Researcher: The target is the DNA/RNA-binding protein Alba from Nitrososphaerota.

Target sequence: MTSENSNKSNITEERNIIFIGTKPIMSYVSATLTQLSTRPSITIKARGKRITQAVDVSQMIVKRMDTVGYVISDVRISSDSLTSQDGKQRNVSNMEIDITKE

Starting nanobody, numbered sequentially along the chain: QVQLVESGGGLVQAGGSLRLSCAASGSTFPMDNMGWYRQAPGKQREVVATSIFGIFIYYADSVKGRFTISRDNDKNTVDLQMNNLKPEDTADYYCRAERDTSLFDFEYYWGQGTQVTVSS

Co-folded model of the target and the binder:
Amino acid sequence: MTSENSNKSNITEERNIIFIGTKPIMSYVSATLTQLSTRPSITIKARGKRITQAVDVSQMIVKRMDTVGYVISDVRISSDSLTSQDGKQRNVSNMEIDITKE
Amino acid sequence: QVQLVESGGGLVQAGGSLRLSCAASGSTFPMDNMGWYRQAPGKQREVVATSIFGIFIYYADSVKGRFTISRDNDKNTVDLQMNNLKPEDTADYYCRAERDTSLFDFEYYWGQGTQVTVSS
Repeated sequence: MTSENSNKSNITEERNIIFIGTKPIMSYVSATLTQLSTRPSITIKARGKRITQAVDVSQMIVKRMDTVGYVISDVRISSDSLTSQDGKQRNVSNMEIDITKE
Repeated sequence: QVQLVESGGGLVQAGGSLRLSCAASGSTFPMDNMGWYRQAPGKQREVVATSIFGIFIYYADSVKGRFTISRDNDKNTVDLQMNNLKPEDTADYYCRAERDTSLFDFEYYWGQGTQVTVSS
């Protein structure tokens, strides 16, 4: 219950993630490249129909970064159960894609 | 059609400096990526420095702190300022440029190379 545990969680994990939303695809490419300029890795996350865009972003980056040693190092898929506004539970697919310098 | 014209190579003593320049002609808009590679005798070509989408700048560990890449999008050029040169920097230096043709495809171009020789 000390502040030390919350500080560790907030400092490292949340800053290495790009969550794919409704912006143009090049906005996510730019954000990911900006993070990789100061970090050895980044995780791209997406849900539902945004998963295709996460794959597209990751492929654009890796095709350009391959010559400098960046690769897709892991892909994780899962499903969440969410409650919609109408009160029904619905499953939504999740994807996480890690890009790492080797 | 795109052509890369390189300049600035030559002979320099260790500790000296050179500036390489590369201009992309035949394009109506800036290249998406531009960078420098080198190949020493008996070795494979390696990346020295590159600018990807003008956002990500990469330097090989062996040149970090000594070399600086810079771009001028109006002139469609990329320069490599090489300071504190060492004999192991001796190589043919090649310009590479890339232009997107679609979301996932691009064309790439190589220059003819310019020789850099660093004497001790």

Modeller: All structures and binding outcomes here are computed predictions, not laboratory measurements.

Researcher: What do Phe53Leu, Leu103Val and Phe104Ser do to the nanobody?

Modeller: Predicted affinity falls sharply. In the starting binder, Phe53 in CDR2 lies against Alba's Met26, Val29, Leu33 and Arg64. In CDR3, Leu103 meets target Ile25 and Met60, and Phe104 meets target Asp56 and Met60. Shrinking all three probably removes too much nonpolar surface, though the variant has no reliable pose to inspect.

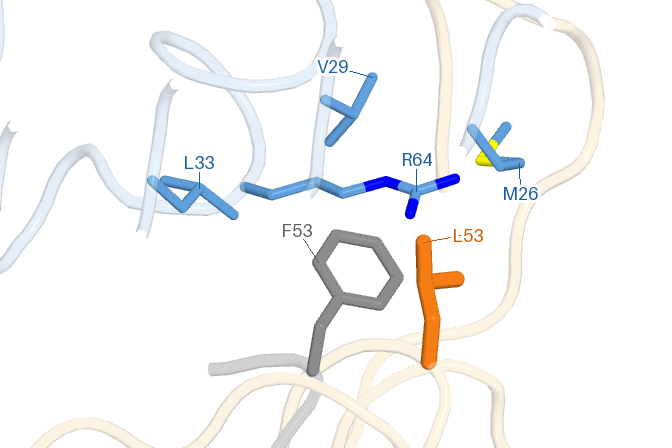
Phe53Leu, with the old side chain gray, the new one orange, and target Met26, Val29, Leu33 and Arg64 blue. Only one of the repeated predictions is pictured each time, with dashes for its possible hydrogen bonds; only those that persist from model to model count as bonds in the text.

Researcher: What about Thr50Leu with Phe106Glu?

Modeller: The predicted effect is strongly negative. Binder Thr50 only grazes target Val68, while Phe106 rests against target Arg64. Glutamate could in principle pair with that arginine, but no dependable complex emerges. Either losing the ring or adding bulk at position 50 could be responsible.

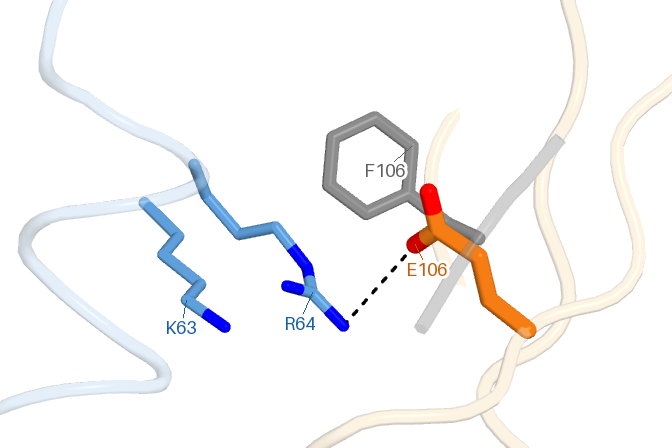
Phe106Glu beside target Lys63 and Arg64.

Researcher: And Asn33Arg with Asp105Gln?

Modeller: Predicted affinity falls steeply. The binder's Asn33 brushes Alba's Arg64, and its Asp105 has no lasting contact. The new placement is uncertain, but a long, positive side chain might crowd or repel that arginine.

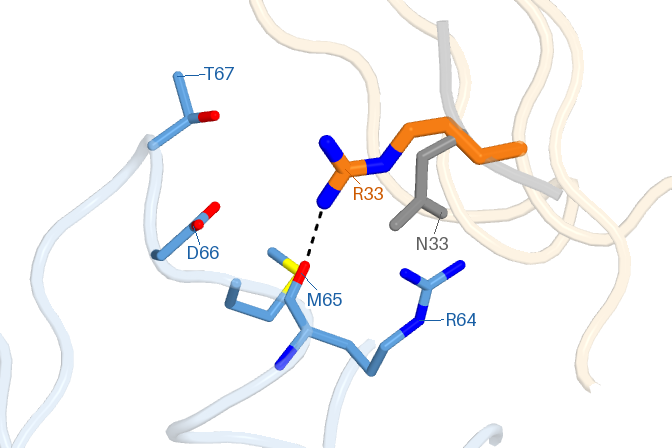
Asn33Arg with target Arg64, Met65, Asp66 and Thr67.

Researcher: How do Phe53Asp, Ile55Asn and Leu103Gly fare?

Modeller: They have a large negative predicted effect. Binder Ile55 normally lies along a target helix at Ser30, Leu33 and Thr34, next to the patch that Phe53 covers. Making both polar while deleting the side chain at 103 plausibly strips away hydrophobic contact, and no convincing pose remains.

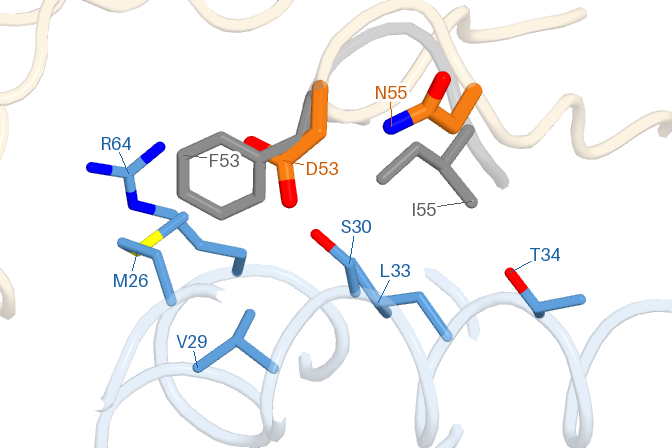
Phe53Asp and Ile55Asn overlaid on the earlier pose, with target Met26, Ser30, Leu33 and Arg64.

Researcher: What happens with Phe56Ile, Tyr58Ser and Asp100Glu?

Modeller: Predicted affinity falls a long way. Binder Phe56 nestles among Alba's Leu33, Leu36, Ser37, Met65 and Tyr70, Tyr58 covers target Val68, and Asp100 forms a salt bridge with target Arg64. Glutamate preserves the charge, so the lost rings are the likelier cause, although the variant's contacts are unresolved.

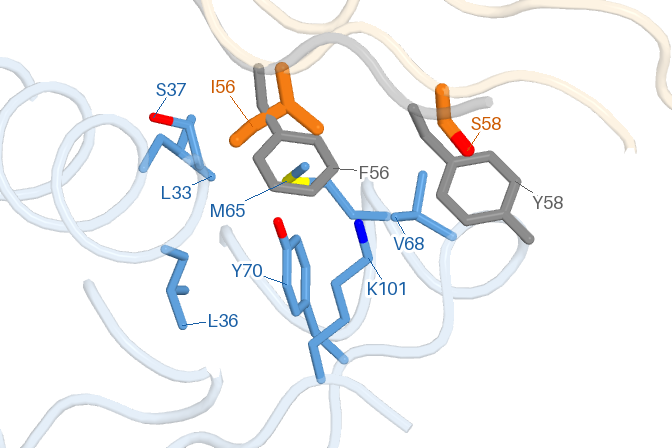
Phe56Ile and Tyr58Ser with target Leu33, Leu36, Met65, Val68 and Tyr70.

Researcher: And Asn33Asp plus Tyr58Ile?

Modeller: The predicted effect is heavily negative. An acid near Alba's Arg64 and a hydrophobic residue near its Val68 both sound reasonable, yet the binder finds no settled position. Branched isoleucine may substitute poorly for a flat ring, or the aspartate may be at fault.

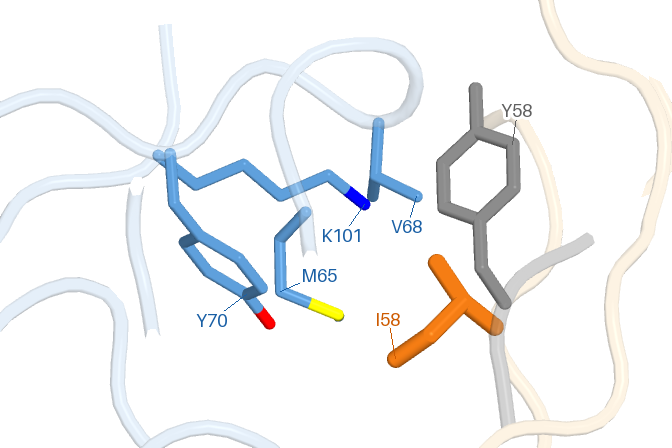
Tyr58Ile near target Met65, Val68, Tyr70 and Lys101.

Researcher: What comes of Asp32Glu with Tyr58Arg?

Modeller: Predicted affinity falls markedly. Binder Asp32 only skims target Arg64, and its edit is conservative. The other edit puts a positive charge where tyrosine meets Alba's Val68, near its Lys101. That seems the more disruptive change, but there is no trustworthy pose to confirm it.

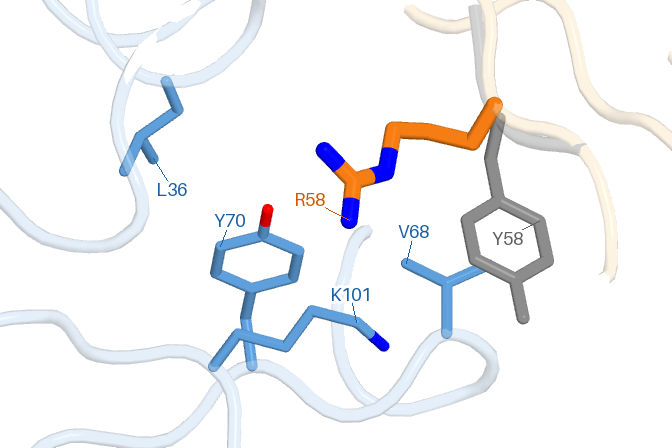
Tyr58Arg overlaid on the earlier pose, with target Leu36, Val68, Tyr70 and Lys101.

Researcher: How about Ile52Val, Phe56Trp and Asp100Gly?

Modeller: Predicted affinity is essentially unchanged, so the starting design remains the current lead. Binder Val52 keeps isoleucine's contact with target Met65 but not Arg64. Trp56 touches Alba's Leu33 and Met65 and hydrogen-bonds to the Leu33 backbone, while Gly100 gives up the salt bridge.

Elsewhere, binder Tyr37 gains a hydrogen bond to target Thr67 and Phe53 reaches target Met60, but Phe53 and Ile55 both leave target Leu33. The gains and losses may cancel.

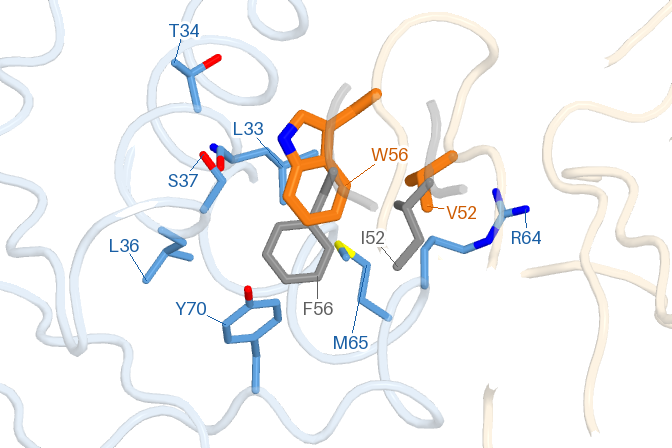
Phe56Trp and Ile52Val with target Leu33, Leu36, Arg64, Met65 and Tyr70.

Researcher: What do Tyr58Asp and Phe104Leu give?

Modeller: A large fall in predicted affinity. The binder loses one ring against Alba's Val68 and another against its Asp56 and Met60, and cannot be placed reliably. Aspartate seems ill suited to a valine neighbour, and leucine may cover less surface than phenylalanine.

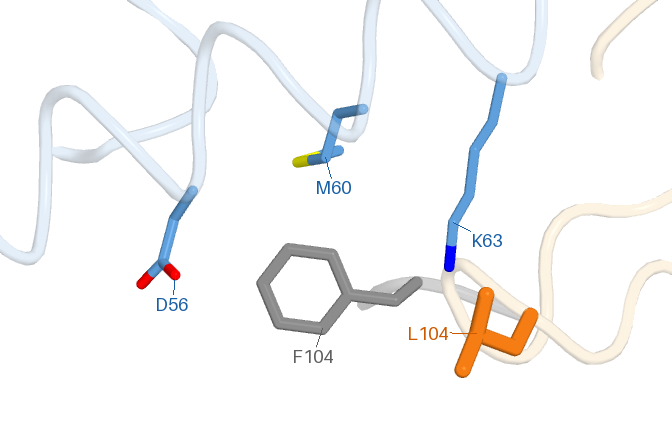
Phe104Leu overlaid on the earlier pose, with target Asp56, Met60 and Lys63.

Researcher: And Phe56Ala with Phe104Lys?

Modeller: The predicted effect is severely negative. Alanine would leave the target patch around Leu33, Leu36 and Met65 largely bare, while lysine brings charge toward Alba's Met60 and Lys63. Both explanations are inferences, since the new arrangement is unclear.

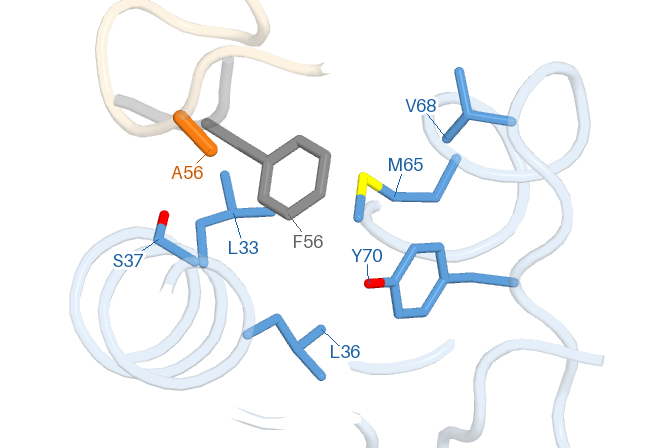
Phe56Ala overlaid on the earlier pose, with target Leu33, Leu36, Met65 and Tyr70.

Researcher: What if Asp32Glu and Tyr58Arg come with Phe104Ala?

Modeller: Predicted affinity falls far below the current lead's, with no credible pose. Alanine removes the ring over target Asp56 and Met60, but the other two edits already fare badly without it, so its own cost is unknown.

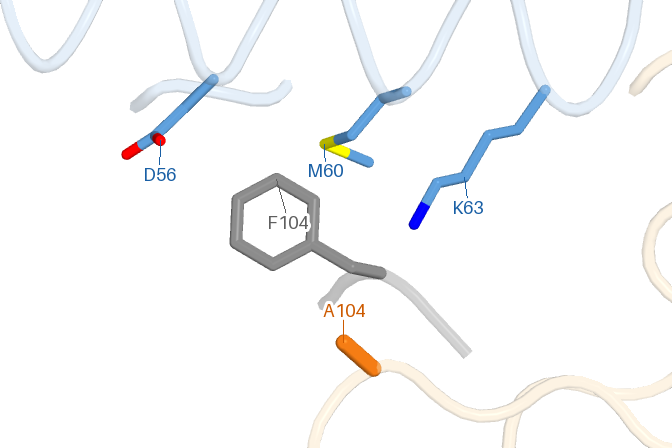
Phe104Ala overlaid on the earlier pose, with target Asp56, Met60 and Lys63.

Researcher: How does Phe53Leu with Glu98Arg do?

Modeller: Predicted affinity rises, and this variant becomes the current lead. Binder Leu53 keeps Alba's Leu33 and Arg64 but loses its Met26 and Val29. Glu98's salt bridge with target Arg64 disappears; Arg98 instead lies against that arginine, despite the like charge, and hydrogen-bonds to the backbone of target Lys63.

Binder Asn33 and Tyr37 gain hydrogen bonds to Alba's Arg64 backbone and Thr67 respectively, while binder Phe106 leaves Arg64. Arginines can stack, and the new bonds may outweigh the repulsion, but neither edit is tested alone.

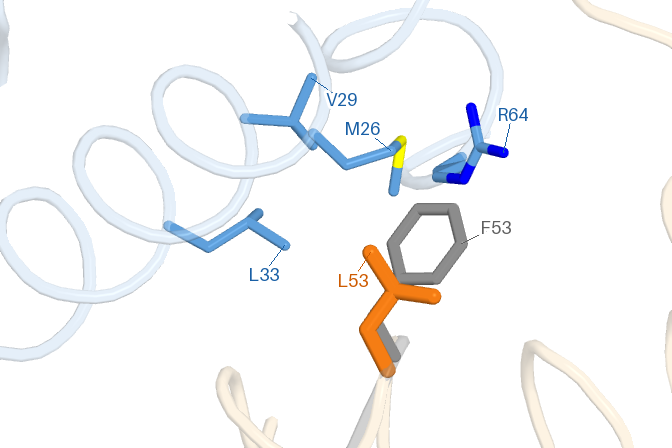
Phe53Leu among target Met26, Val29, Leu33 and Arg64.

Researcher: From there, what about Ile55Pro, Phe56Leu and Phe104Leu?

Modeller: Predicted affinity falls drastically. In the current lead, Phe56 also reaches target Val68, and Phe104 spans target Asp56, Gln59, Met60 and Lys63. Leucines may be too small for such broad patches, and proline could distort CDR2 beside Alba's Ser30 and Thr34. The variant's placement is undetermined.

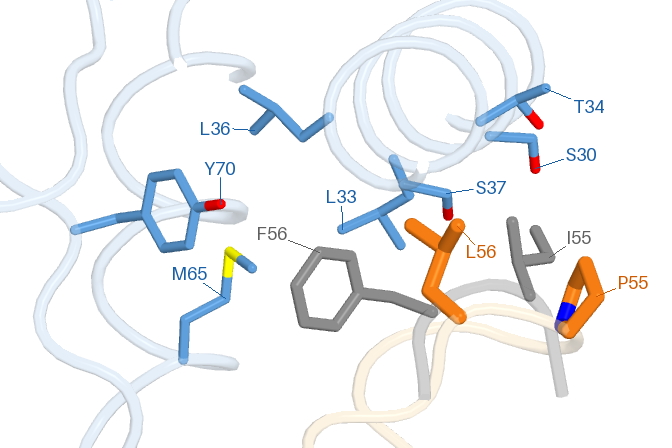
Phe56Leu and Ile55Pro overlaid on the earlier pose, with target Ser30, Leu33, Thr34 and Met65.

Researcher: And Leu53Gln with Ile55Glu?

Modeller: The predicted effect is strongly negative. Both original side chains touch Alba's Leu33. Burying an amide and an acid there would probably cost their hydration for little return, and no stable docking is predicted.

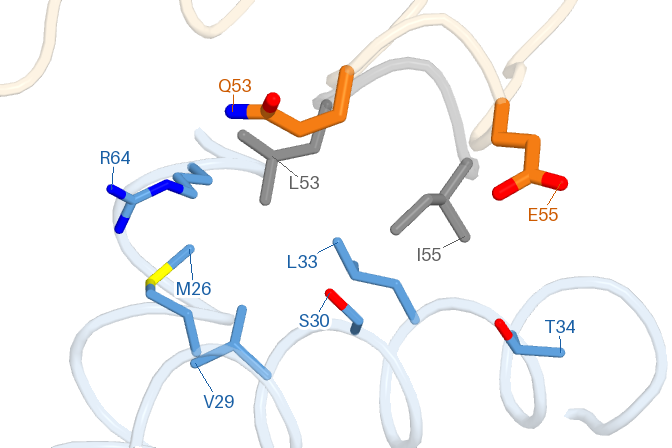
Ile55Glu and Leu53Gln overlaid on the earlier pose, with target Ser30, Leu33, Thr34 and Arg64.

Researcher: What do Ile55Tyr and Tyr58Val do?

Modeller: Predicted affinity falls greatly, and the pose becomes uncertain. Tyrosine may be too bulky for isoleucine's place against target Ser30, Leu33 and Thr34, while valine may be too short to reach target Val68.

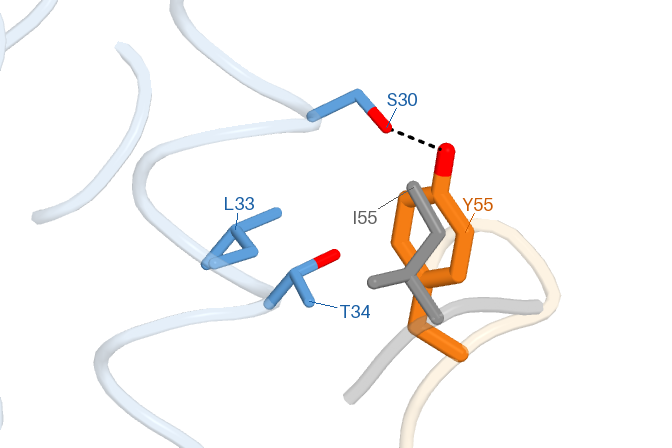
Ile55Tyr beside target Ser30, Leu33 and Thr34.

Researcher: How about Leu53Tyr with Arg96Gly?

Modeller: The predicted effect is positive, making this the current lead. Binder Tyr53 regains Alba's Met26 and Val29, keeps its Leu33 and Arg64, and adds a hydrogen bond to that arginine. The binder's Leu103 backbone also bonds to target Arg64, and Phe106 settles against target Lys63 and Arg64.

Gly96 forfeits a salt bridge with target Asp66, and the hydrogen bonds from binder Asn33 and Tyr37 go too. A ring with a polar tip plausibly suits this mixed patch well enough to compensate, though its contribution is not isolated.

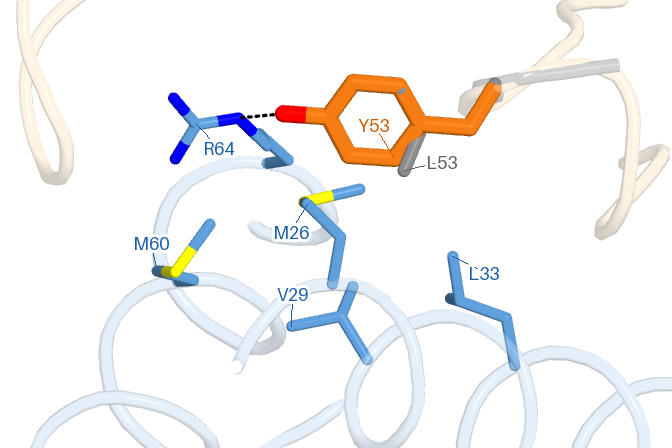
Leu53Tyr among target Met26, Val29, Leu33, Met60 and Arg64.

Researcher: And Gly96Arg, Ser102Gly and Phe106Leu?

Modeller: Predicted affinity rises, and all three edits enter the current lead. Binder Arg96 restores the salt bridge with target Asp66, and Tyr37 again hydrogen-bonds to target Thr67. Leu106 meets Alba's Lys63 and Arg64 as phenylalanine does, and Gly102, like serine, only brushes that arginine.

Meanwhile, Tyr53 loses target Val29, Leu103 loses target Asp56, and Arg98's charge comes close to target Arg64. The recovered polar contacts are a plausible source of the gain, but the other edits may help by reshaping CDR3.

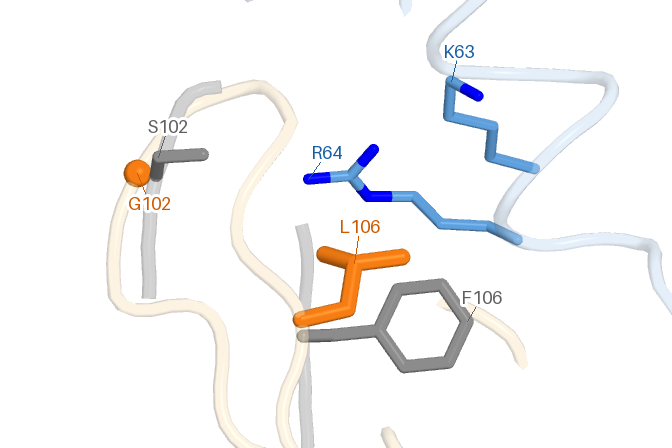
Phe106Leu and Ser102Gly beside target Lys63 and Arg64.

Researcher: What happens with Ile55Met and Arg98Glu?

Modeller: Predicted affinity falls sharply. Binder Met55 keeps Alba's Ser30 and Leu33 but loses its Thr34. Whereas Arg98 lies against target Arg64, Glu98 makes no persistent contact, despite its complementary charge. Arg96's salt bridge also goes, as do contacts from binder Val47 to target Thr67 and binder Ile52 to target Leu33. Glu98 does pair with that arginine in the starting design, so its behaviour appears to depend on its surroundings.

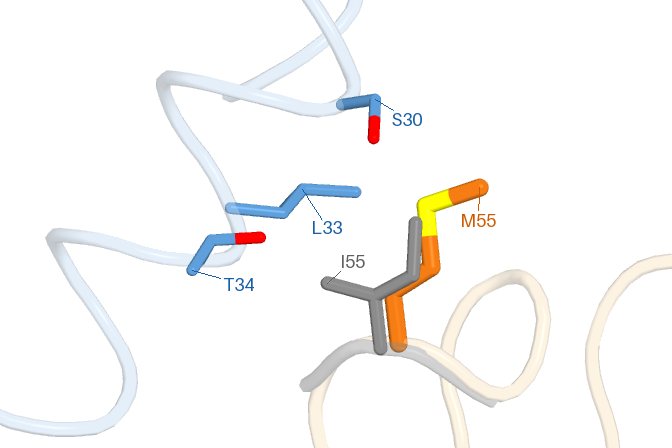
Ile55Met beside target Ser30, Leu33 and Thr34.

Researcher: And Asp100Glu with Leu103Ala?

Modeller: The predicted effect is about neutral, so the current lead stays. Binder Glu100 preserves the salt bridge with target Arg64. Ala103 still touches target Met60 and keeps the backbone hydrogen bond to that arginine, which may be why the smaller side chain suffices.

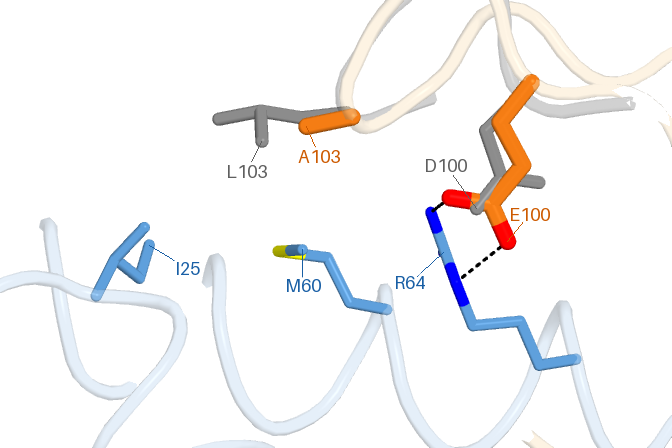
Leu103Ala and Asp100Glu with target Ile25, Met60 and Arg64.

Researcher: Which design comes out best overall?

Modeller: The one carrying Phe53Tyr, Glu98Arg, Ser102Gly and Phe106Leu relative to the start. Its predicted affinity is far higher, and its interface is modelled with confidence.

Final sequence: QVQLVESGGGLVQAGGSLRLSCAASGSTFPMDNMGWYRQAPGKQREVVATSIYGIFIYYADSVKGRFTISRDNDKNTVDLQMNNLKPEDTADYYCRARRDTGLFDLEYYWGQGTQVTVSS

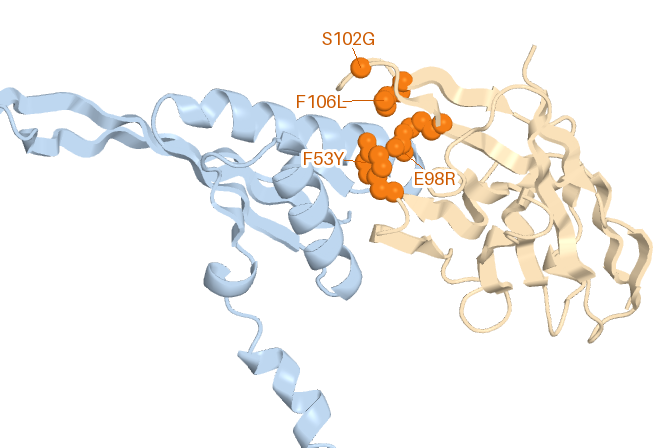
The whole final complex, with the target pale blue, the binder pale orange and side chains that differ from the start as orange spheres.

Researcher: What does this target want from a binder?

Modeller: The predictions favor hydrophobic coverage of Alba's helices. In CDR2, that means Ile52 and Ile55 against target Leu33, Tyr53 between target Met26 and Arg64, an aromatic residue at 56 over target Leu33 and Met65, and Tyr58 against target Val68 and Lys101. In CDR3, it means Phe104's ring across the helix around target Met60, with leucine sufficient at 106.

They also favor surrounding Alba's Arg64 with an acid at binder position 100, hydrogen bonds from Tyr53 and the backbone at 103, and Arg98 alongside. Binder Arg96 and framework Tyr37 supply polar partners for target Asp66 and Thr67.

The predictions disfavor variants with acids or amides at 53 and 55, other replacements for Ile55, or lost rings at 56, 58 and 104. Those edits always come with others, so these are patterns rather than isolated effects. Charge alone is a poor guide near Alba's Arg64, where fit appears to matter as well.